The target is a nuclease.

Target sequence: MYEYQARLMNVVDGDTFDVTVDLGFRIHREIRLRLGGIDTHETHGVPKDSEEYQKGMEEKQFVETWFENVGPDEQEWPFVIRTEKTGKFGRYIAEVERKADGGILNDDLVTEFGDEIRYPE

Starting binder sequence: SNNMSPAEIERRIEALRRIAIGLVRQLKDYHRNGIKSEGDQEDFDMLEAMLKNKLAAMRALAQ

Modelled complex:
Amino acid sequence: MYEYQARLMNVVDGDTFDVTVDLGFRIHREIRLRLGGIDTHETHGVPKDSEEYQKGMEEKQFVETWFENVGPDEQEWPFVIRTEKTGKFGRYIAEVERKADGGILNDDLVTEFGDEIRYPE
Amino acid sequence: SNNMSPAEIERRIEALRRIAIGLVRQLKDYHRNGIKSEGDQEDFDMLEAMLKNKLAAMRALAQ
Repeated sequence: MYEYQARLMNVVDGDTFDVTVDLGFRIHREIRLRLGGIDTHETHGVPKDSEEYQKGMEEKQFVETWFENVGPDEQEWPFVIRTEKTGKFGRYIAEVERKADGGILNDDLVTEFGDEIRYPE
Repeated sequence: SNNMSPAEIERRIEALRRIAIGLVRQLKDYHRNGIKSEGDQEDFDMLEAMLKNKLAAMRALAQ
């Protein structure tokens, strides 16, 4: 399992994010992450008055707040991602840790939403 | 803090159990549909590694 320091670029939805990772030697790479073990509700391609959209936006807002909670000290690299991918293709299935408190986003989402998190069939 | 209450330990174990169920469901999807690419194999390996880690963490908290 590989570990990279990271900072957030964009939250796509509750389980998908764009991050910048630090590879060392002043080399950075932009990658898309997918949280392992979670399948949040969709916020794209669904009606905005649907339960799917409403739950997806709640999950997305929780995640946005989670990424903002980086502690009082300014950190250039507030997060750590863990993955088995070596960077060959598109999205990376990952676990995301917040350095400030050691929180794991994958676990914190399940703690917050419980049975309301959609699981893969 | 490093000193978790019994109630906090139980909440932690429950959260780990729920994420492990999600990981198992994702792994079953690969089993059902097959691994069709190098990317699928890497995704499967990550999910499996995560599951092993969550199960180990649950055992450590339980004892």

All structures and outcomes here are computed predictions, not laboratory measurements.

## Design 1

What does R25E/D45N/A49S do to the starting binder's predicted binding?

Result: Essentially nothing. On binder helix 1, R25 rests against target Y119, while E25 rests against neighbouring P120. Positions 45 and 49, on helix 2, only graze the target before and after. The start remains the incumbent, the best design so far.

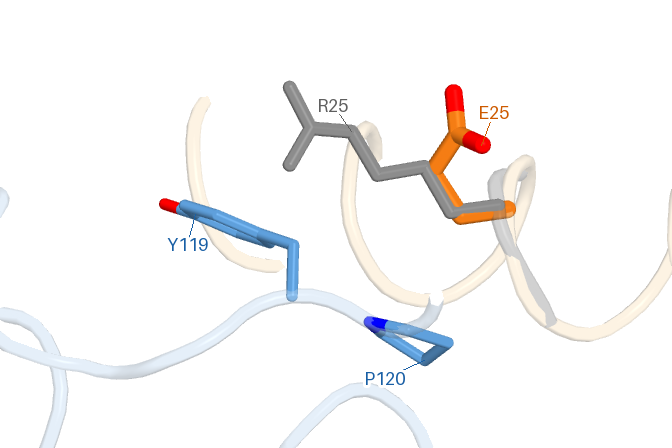
R25E beside target Y119 and P120, with the old side chain gray, the new one orange and target residues blue. Dashes in these pictures mark polar contacts in a single prediction; the text follows the consensus of the predictions, so the two can differ.

## Design 2

Is A15M/R25Q/A49S predicted to bind better than the incumbent, worse, or the same?

Result: The same. On helix 1, A15 skims target V110 and T111, whereas the longer methionine lies against D107 and V110. Q25 keeps target Y119 and adds P120, and S49 stays peripheral. The extra contact brings no evident gain.

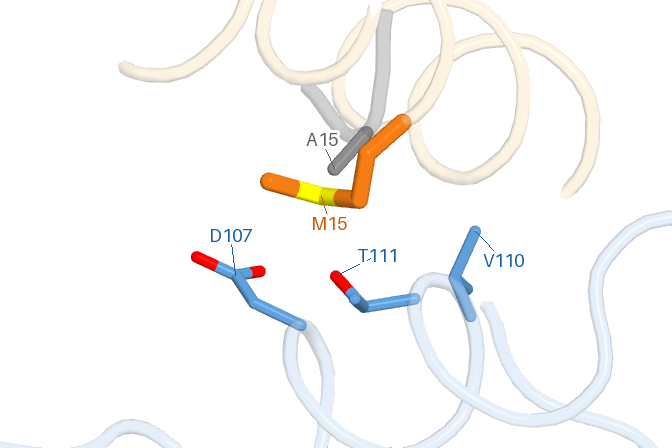
A15M with target D107, V110 and T111.

## Design 3

How does modelled binding shift, if at all, with R18Y/E38M?

Result: It hardly shifts. Binder R18, on helix 1, touches target V110 and G114 and forms a salt bridge with D115. Tyrosine gives up the bridge but lies against V110 and Y119, perhaps a fair exchange. Binder position 38 has no lasting contact either way.

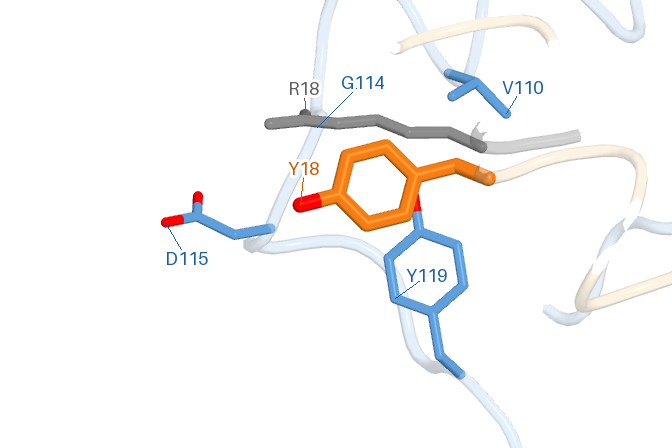
R18Y among target V110, G114, D115 and Y119.

## Design 4

True or false: with E8Q/E42A/M46V, predicted binding falls below the incumbent's.

Result: False; it improves, and this becomes the incumbent. On helix 2, valine keeps methionine's contacts with target T83, E84 and I93 but lets go of M1 and A94. Binder A49 and M50 now reach target M1, and R25 reaches E121. A42 touches target K85 as E42 did, and position 8 stays out of contact. Smaller side chains may let the helix settle differently, but no swap can be credited alone.

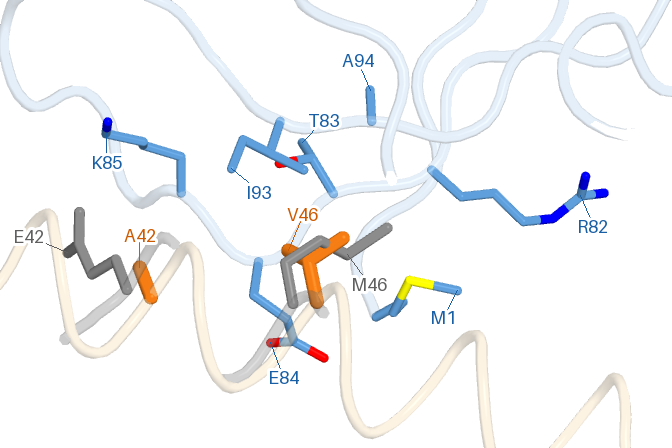
M46V and E42A near target M1, T83, E84, K85 and I93.

## Design 5

Does R18F/I21Q/L47M bring stronger predicted binding?

Result: No, it weakens sharply, and no reliable complex emerges. In the incumbent, R18 pairs with target D115, I21 on helix 1 leans on R118, and L47 on helix 2 covers G36 and I93. Tyrosine was tolerated at 18, so suspicion falls more on the other two swaps.

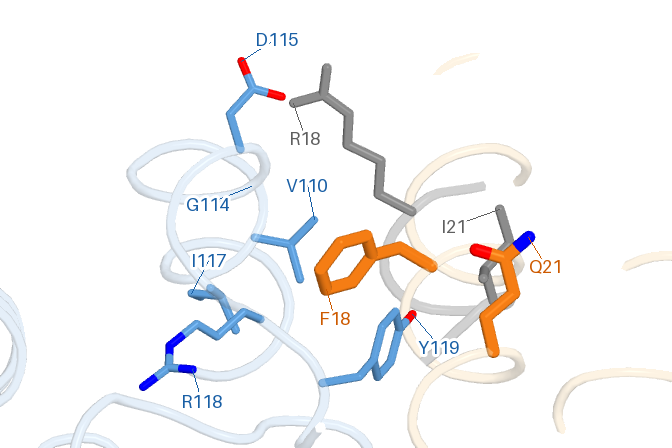
R18F and I21Q near target V110, D115 and R118.

## Design 6

How would you rate A42E/V46K/A49I for predicted binding?

Result: Very harmful, most likely; the binder has no dependable placement. The incumbent's V46 sits against target T83, E84 and I93, with A42 on K85 and A49 on M1. Glutamate at 42 was present at the start, so likelier causes are a charged lysine beside hydrophobic I93 or crowding at 49.

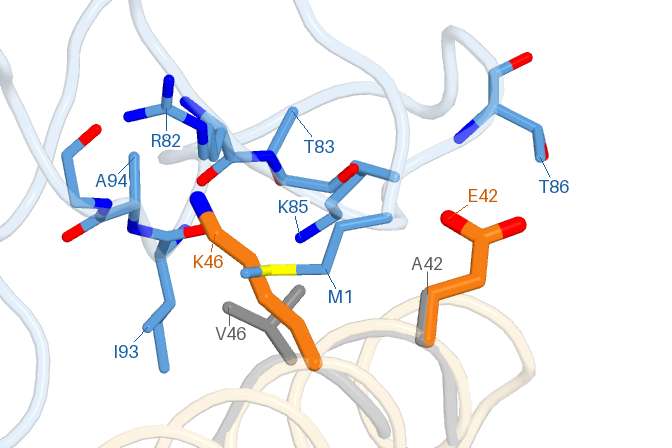
V46K and A42E laid onto the earlier design's pose, near target T83, K85 and I93.

## Design 7

What consequence does V46M/A60R have for computed binding?

Result: None to speak of, so V46 stays. Methionine spreads onto target M1, R82 and A94, but binder I19, L47 and A49 lose contacts with target G37, G36 and M1, respectively. Position 60 has no steady partner. Either hydrophobic residue seems to serve at 46, so valine alone may not explain design 4.

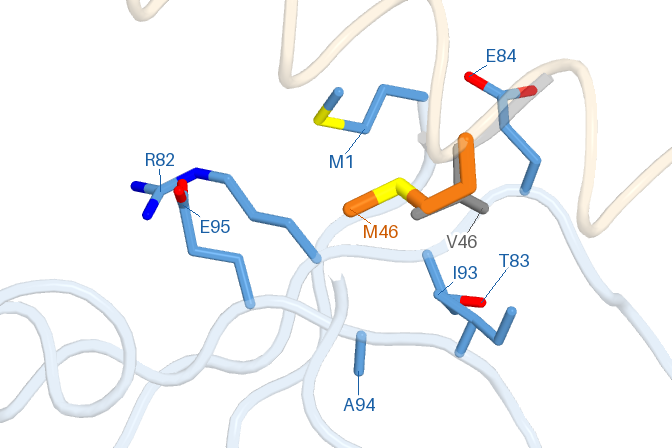
V46M among target M1, R82, T83, E84, I93 and A94.

## Design 8

Is I21M/L23A/D29L better, worse or the same in predicted binding?

Result: Much worse, with no trustworthy complex. All three positions lie on helix 1, where I21 meets target R118, L23 covers G36 and G37, and D29 hydrogen-bonds to Y119. Glycines leave backbone exposed for a large side chain to cover, and alanine may fall short, though the other swaps could also be responsible.

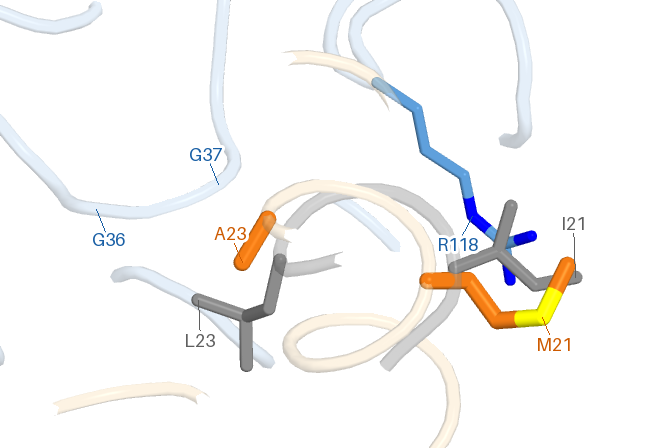
L23A and I21M with target G36, G37 and R118.

## Design 9

Which way, if any, does I21T/L47N move modelled binding?

Result: Steeply downward, leaving the binder's position uncertain. Both swaps put smaller, polar residues where hydrophobic ones meet the target: I21 at R118, and L47 at G36 and I93. Losing that nonpolar surface is a plausible cause, although methionine at either position also appeared in designs that fell sharply.

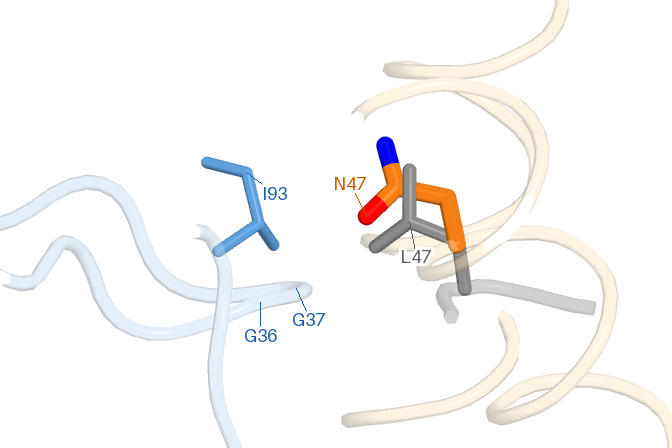
L47N beside target G36, G37 and I93.

## Design 10

True or false: D29N/A42S is expected to bind less well than the incumbent.

Result: True. Binder D29 lies against target Y119 and hydrogen-bonds to it, while N29 has no stable contact. S42 touches target K85 just as alanine does. The lost Y119 contact is the visible difference, though its effect is not isolated.

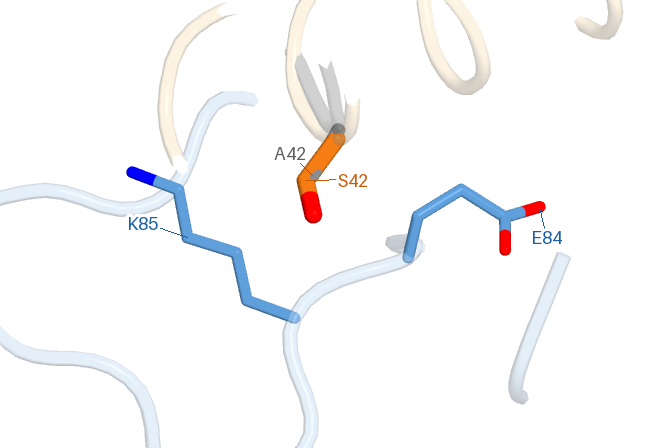
A42S next to target E84 and K85.

## Design 11

Does L16A/R18Q/I19V strengthen predicted binding?

Result: Yes, and it becomes the incumbent. On helix 1, I19 contacts target G37, I38 and V110, whereas the shorter valine meets N106, D107 and V110. Q18 keeps V110 without the D115 salt bridge, and position 16 still only brushes D107. Binder A15, Q26 and M50 gain contacts with target D107, G37 and A94, respectively, while R12 and D43 lose their salt bridges and R25 leaves E121. A closer fit may outweigh the lost charge pairs.

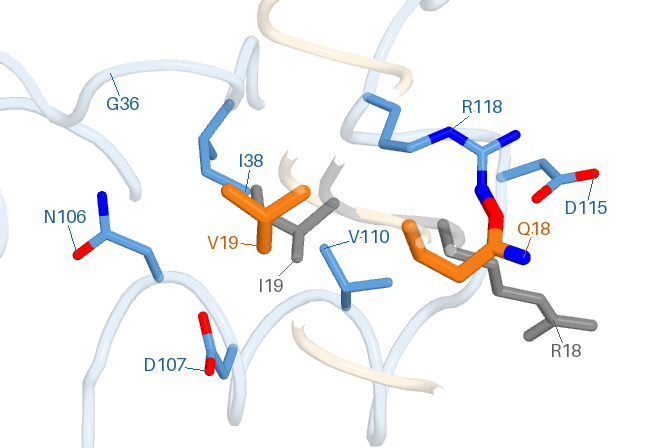
I19V and R18Q near target I38, N106, D107, V110 and D115.

## Design 12

What is your rating of R12K/V19R/A42Q for modelled binding?

Result: Probably very harmful; no convincing complex forms. R12 only skims target G102, and A42 now touches T86, but V19 nestles against N106, D107 and V110. A long, charged arginine may not fit there, even with an aspartate nearby.

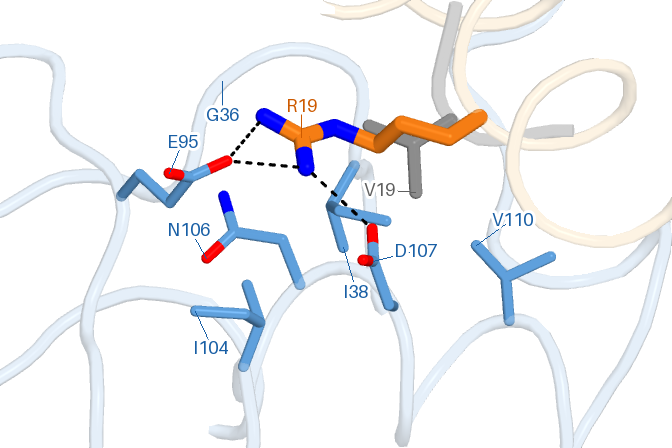
V19R among target I38, N106, D107 and V110.

## Design 13

What effect does D45K/M50L have on predicted binding?

Result: It grows stronger, making this the incumbent. On helix 2, leucine keeps methionine's contacts with target M1, I93 and A94 and drops G36 and E95, while binder N53 leaves M1. Neither residue at 45 makes steady contact. Compact leucine may suit the hydrophobic patch, or lysine the acidic surroundings, but the contacts do not settle it.

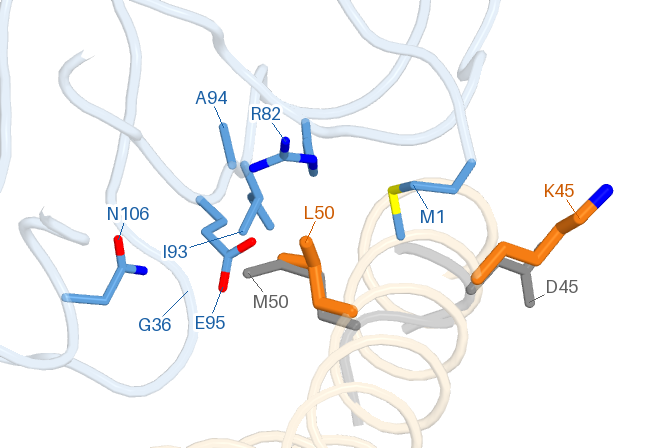
M50L and D45K, with target M1, G36, I93, A94 and E95.

## Design 14

Is Q18R/V46A predicted to be better, worse or the same?

Result: The same, so neither swap is kept. Q18 touches target V110 and hydrogen-bonds to R118, while arginine here keeps only V110. Alanine at 46 scarcely reaches target E84 and I93, which valine covers. The contacts do not explain why these losses cost so little.

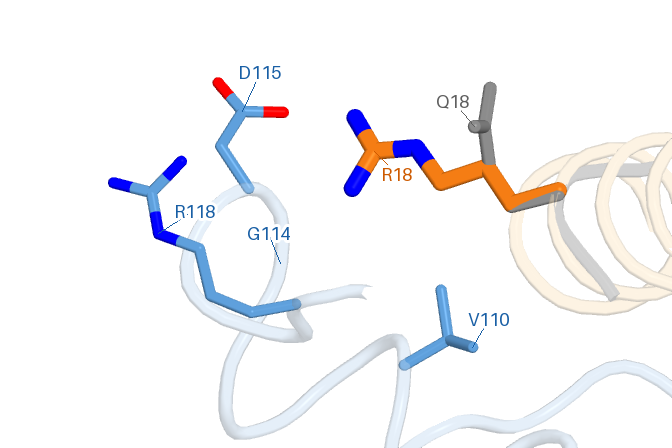
Q18R with target V110, G114, D115 and R118.

## Design 15

Where does computed binding go with A16K/Q18E?

Result: Far down, with no reliable placement. The incumbent's A16 grazes target D107, and Q18 lies on V110 and bonds to R118. Glutamate could be repelled by nearby target D115, or lysine could be awkward at 16, where uncharged leucine and alanine both served.

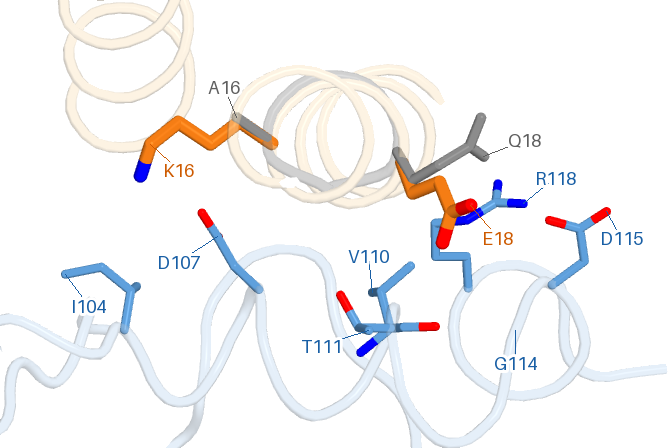
Q18E and A16K laid onto the earlier design's pose, near target D107, V110, D115 and R118.

## Design 16

True or false: Q18R/D29A lowers predicted binding relative to the incumbent.

Result: False; it rises, and this becomes the incumbent. R18 keeps target V110 and trades the hydrogen bond to R118 for a salt bridge with D115, despite lying near R118's like charge. Unlike in design 10, the incumbent's D29 has no steady contact to lose, and alanine lightly touches target Y119. The bridge may help, but Q18R brought neither bridge nor gain in design 14, so it cannot take sole credit.

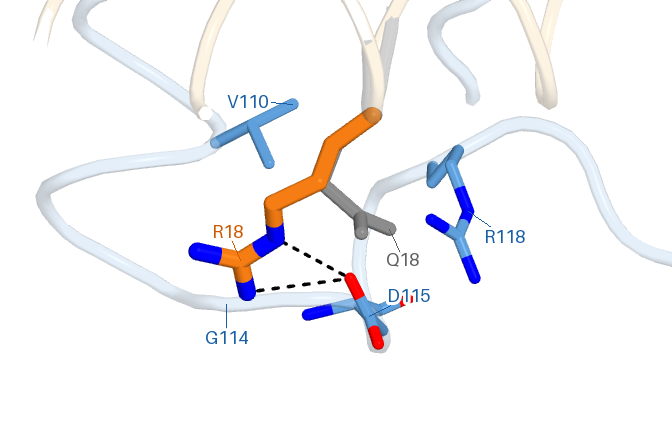
Q18R beside target V110, G114, D115 and R118.

## What the target wants

Design 16 is the best overall, with far better predicted binding than the start. It carries E8Q/L16A/I19V/D29A/E42A/D45K/M46V/M50L, with arginine restored at 18.

Final binder sequence: SNNMSPAQIERRIEAARRVAIGLVRQLKAYHRNGIKSEGDQADFKVLEALLKNKLAAMRALAQ

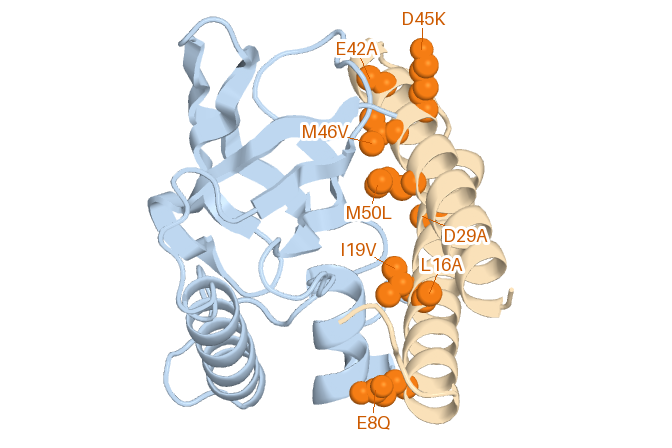
The whole final complex, with the target pale blue, the binder pale orange and side chains that differ from the start as orange spheres.

The predictions favor a hydrophobic centre spread over both binder helices. On helix 1, compact V19 fits against target N106, D107 and V110, L23 covers G36 and G37, and I21 leans on R118. On helix 2, V46, L47 and L50 gather around target I93, with L50 also reaching M1 and A94. Position 46 accepts nonpolar residues from alanine to methionine.

Around that centre, the favored design offers positive side chains to target acids: R18 to D115, R25 to E121, and K54 to E95 and D107. Binder E38 pairs with target K88, and Q26 hydrogen-bonds to the backbone of G37. The charges at 18 and 25 appear replaceable, and more contacts do not reliably mean better predicted binding.

The predictions argue against charged residues at 19 or 46, glutamate at 18 together with lysine at 16, shrinking L23, and replacing I21 or L47. Each warning comes from swaps made in combination, so the blame on any one residue remains an inference.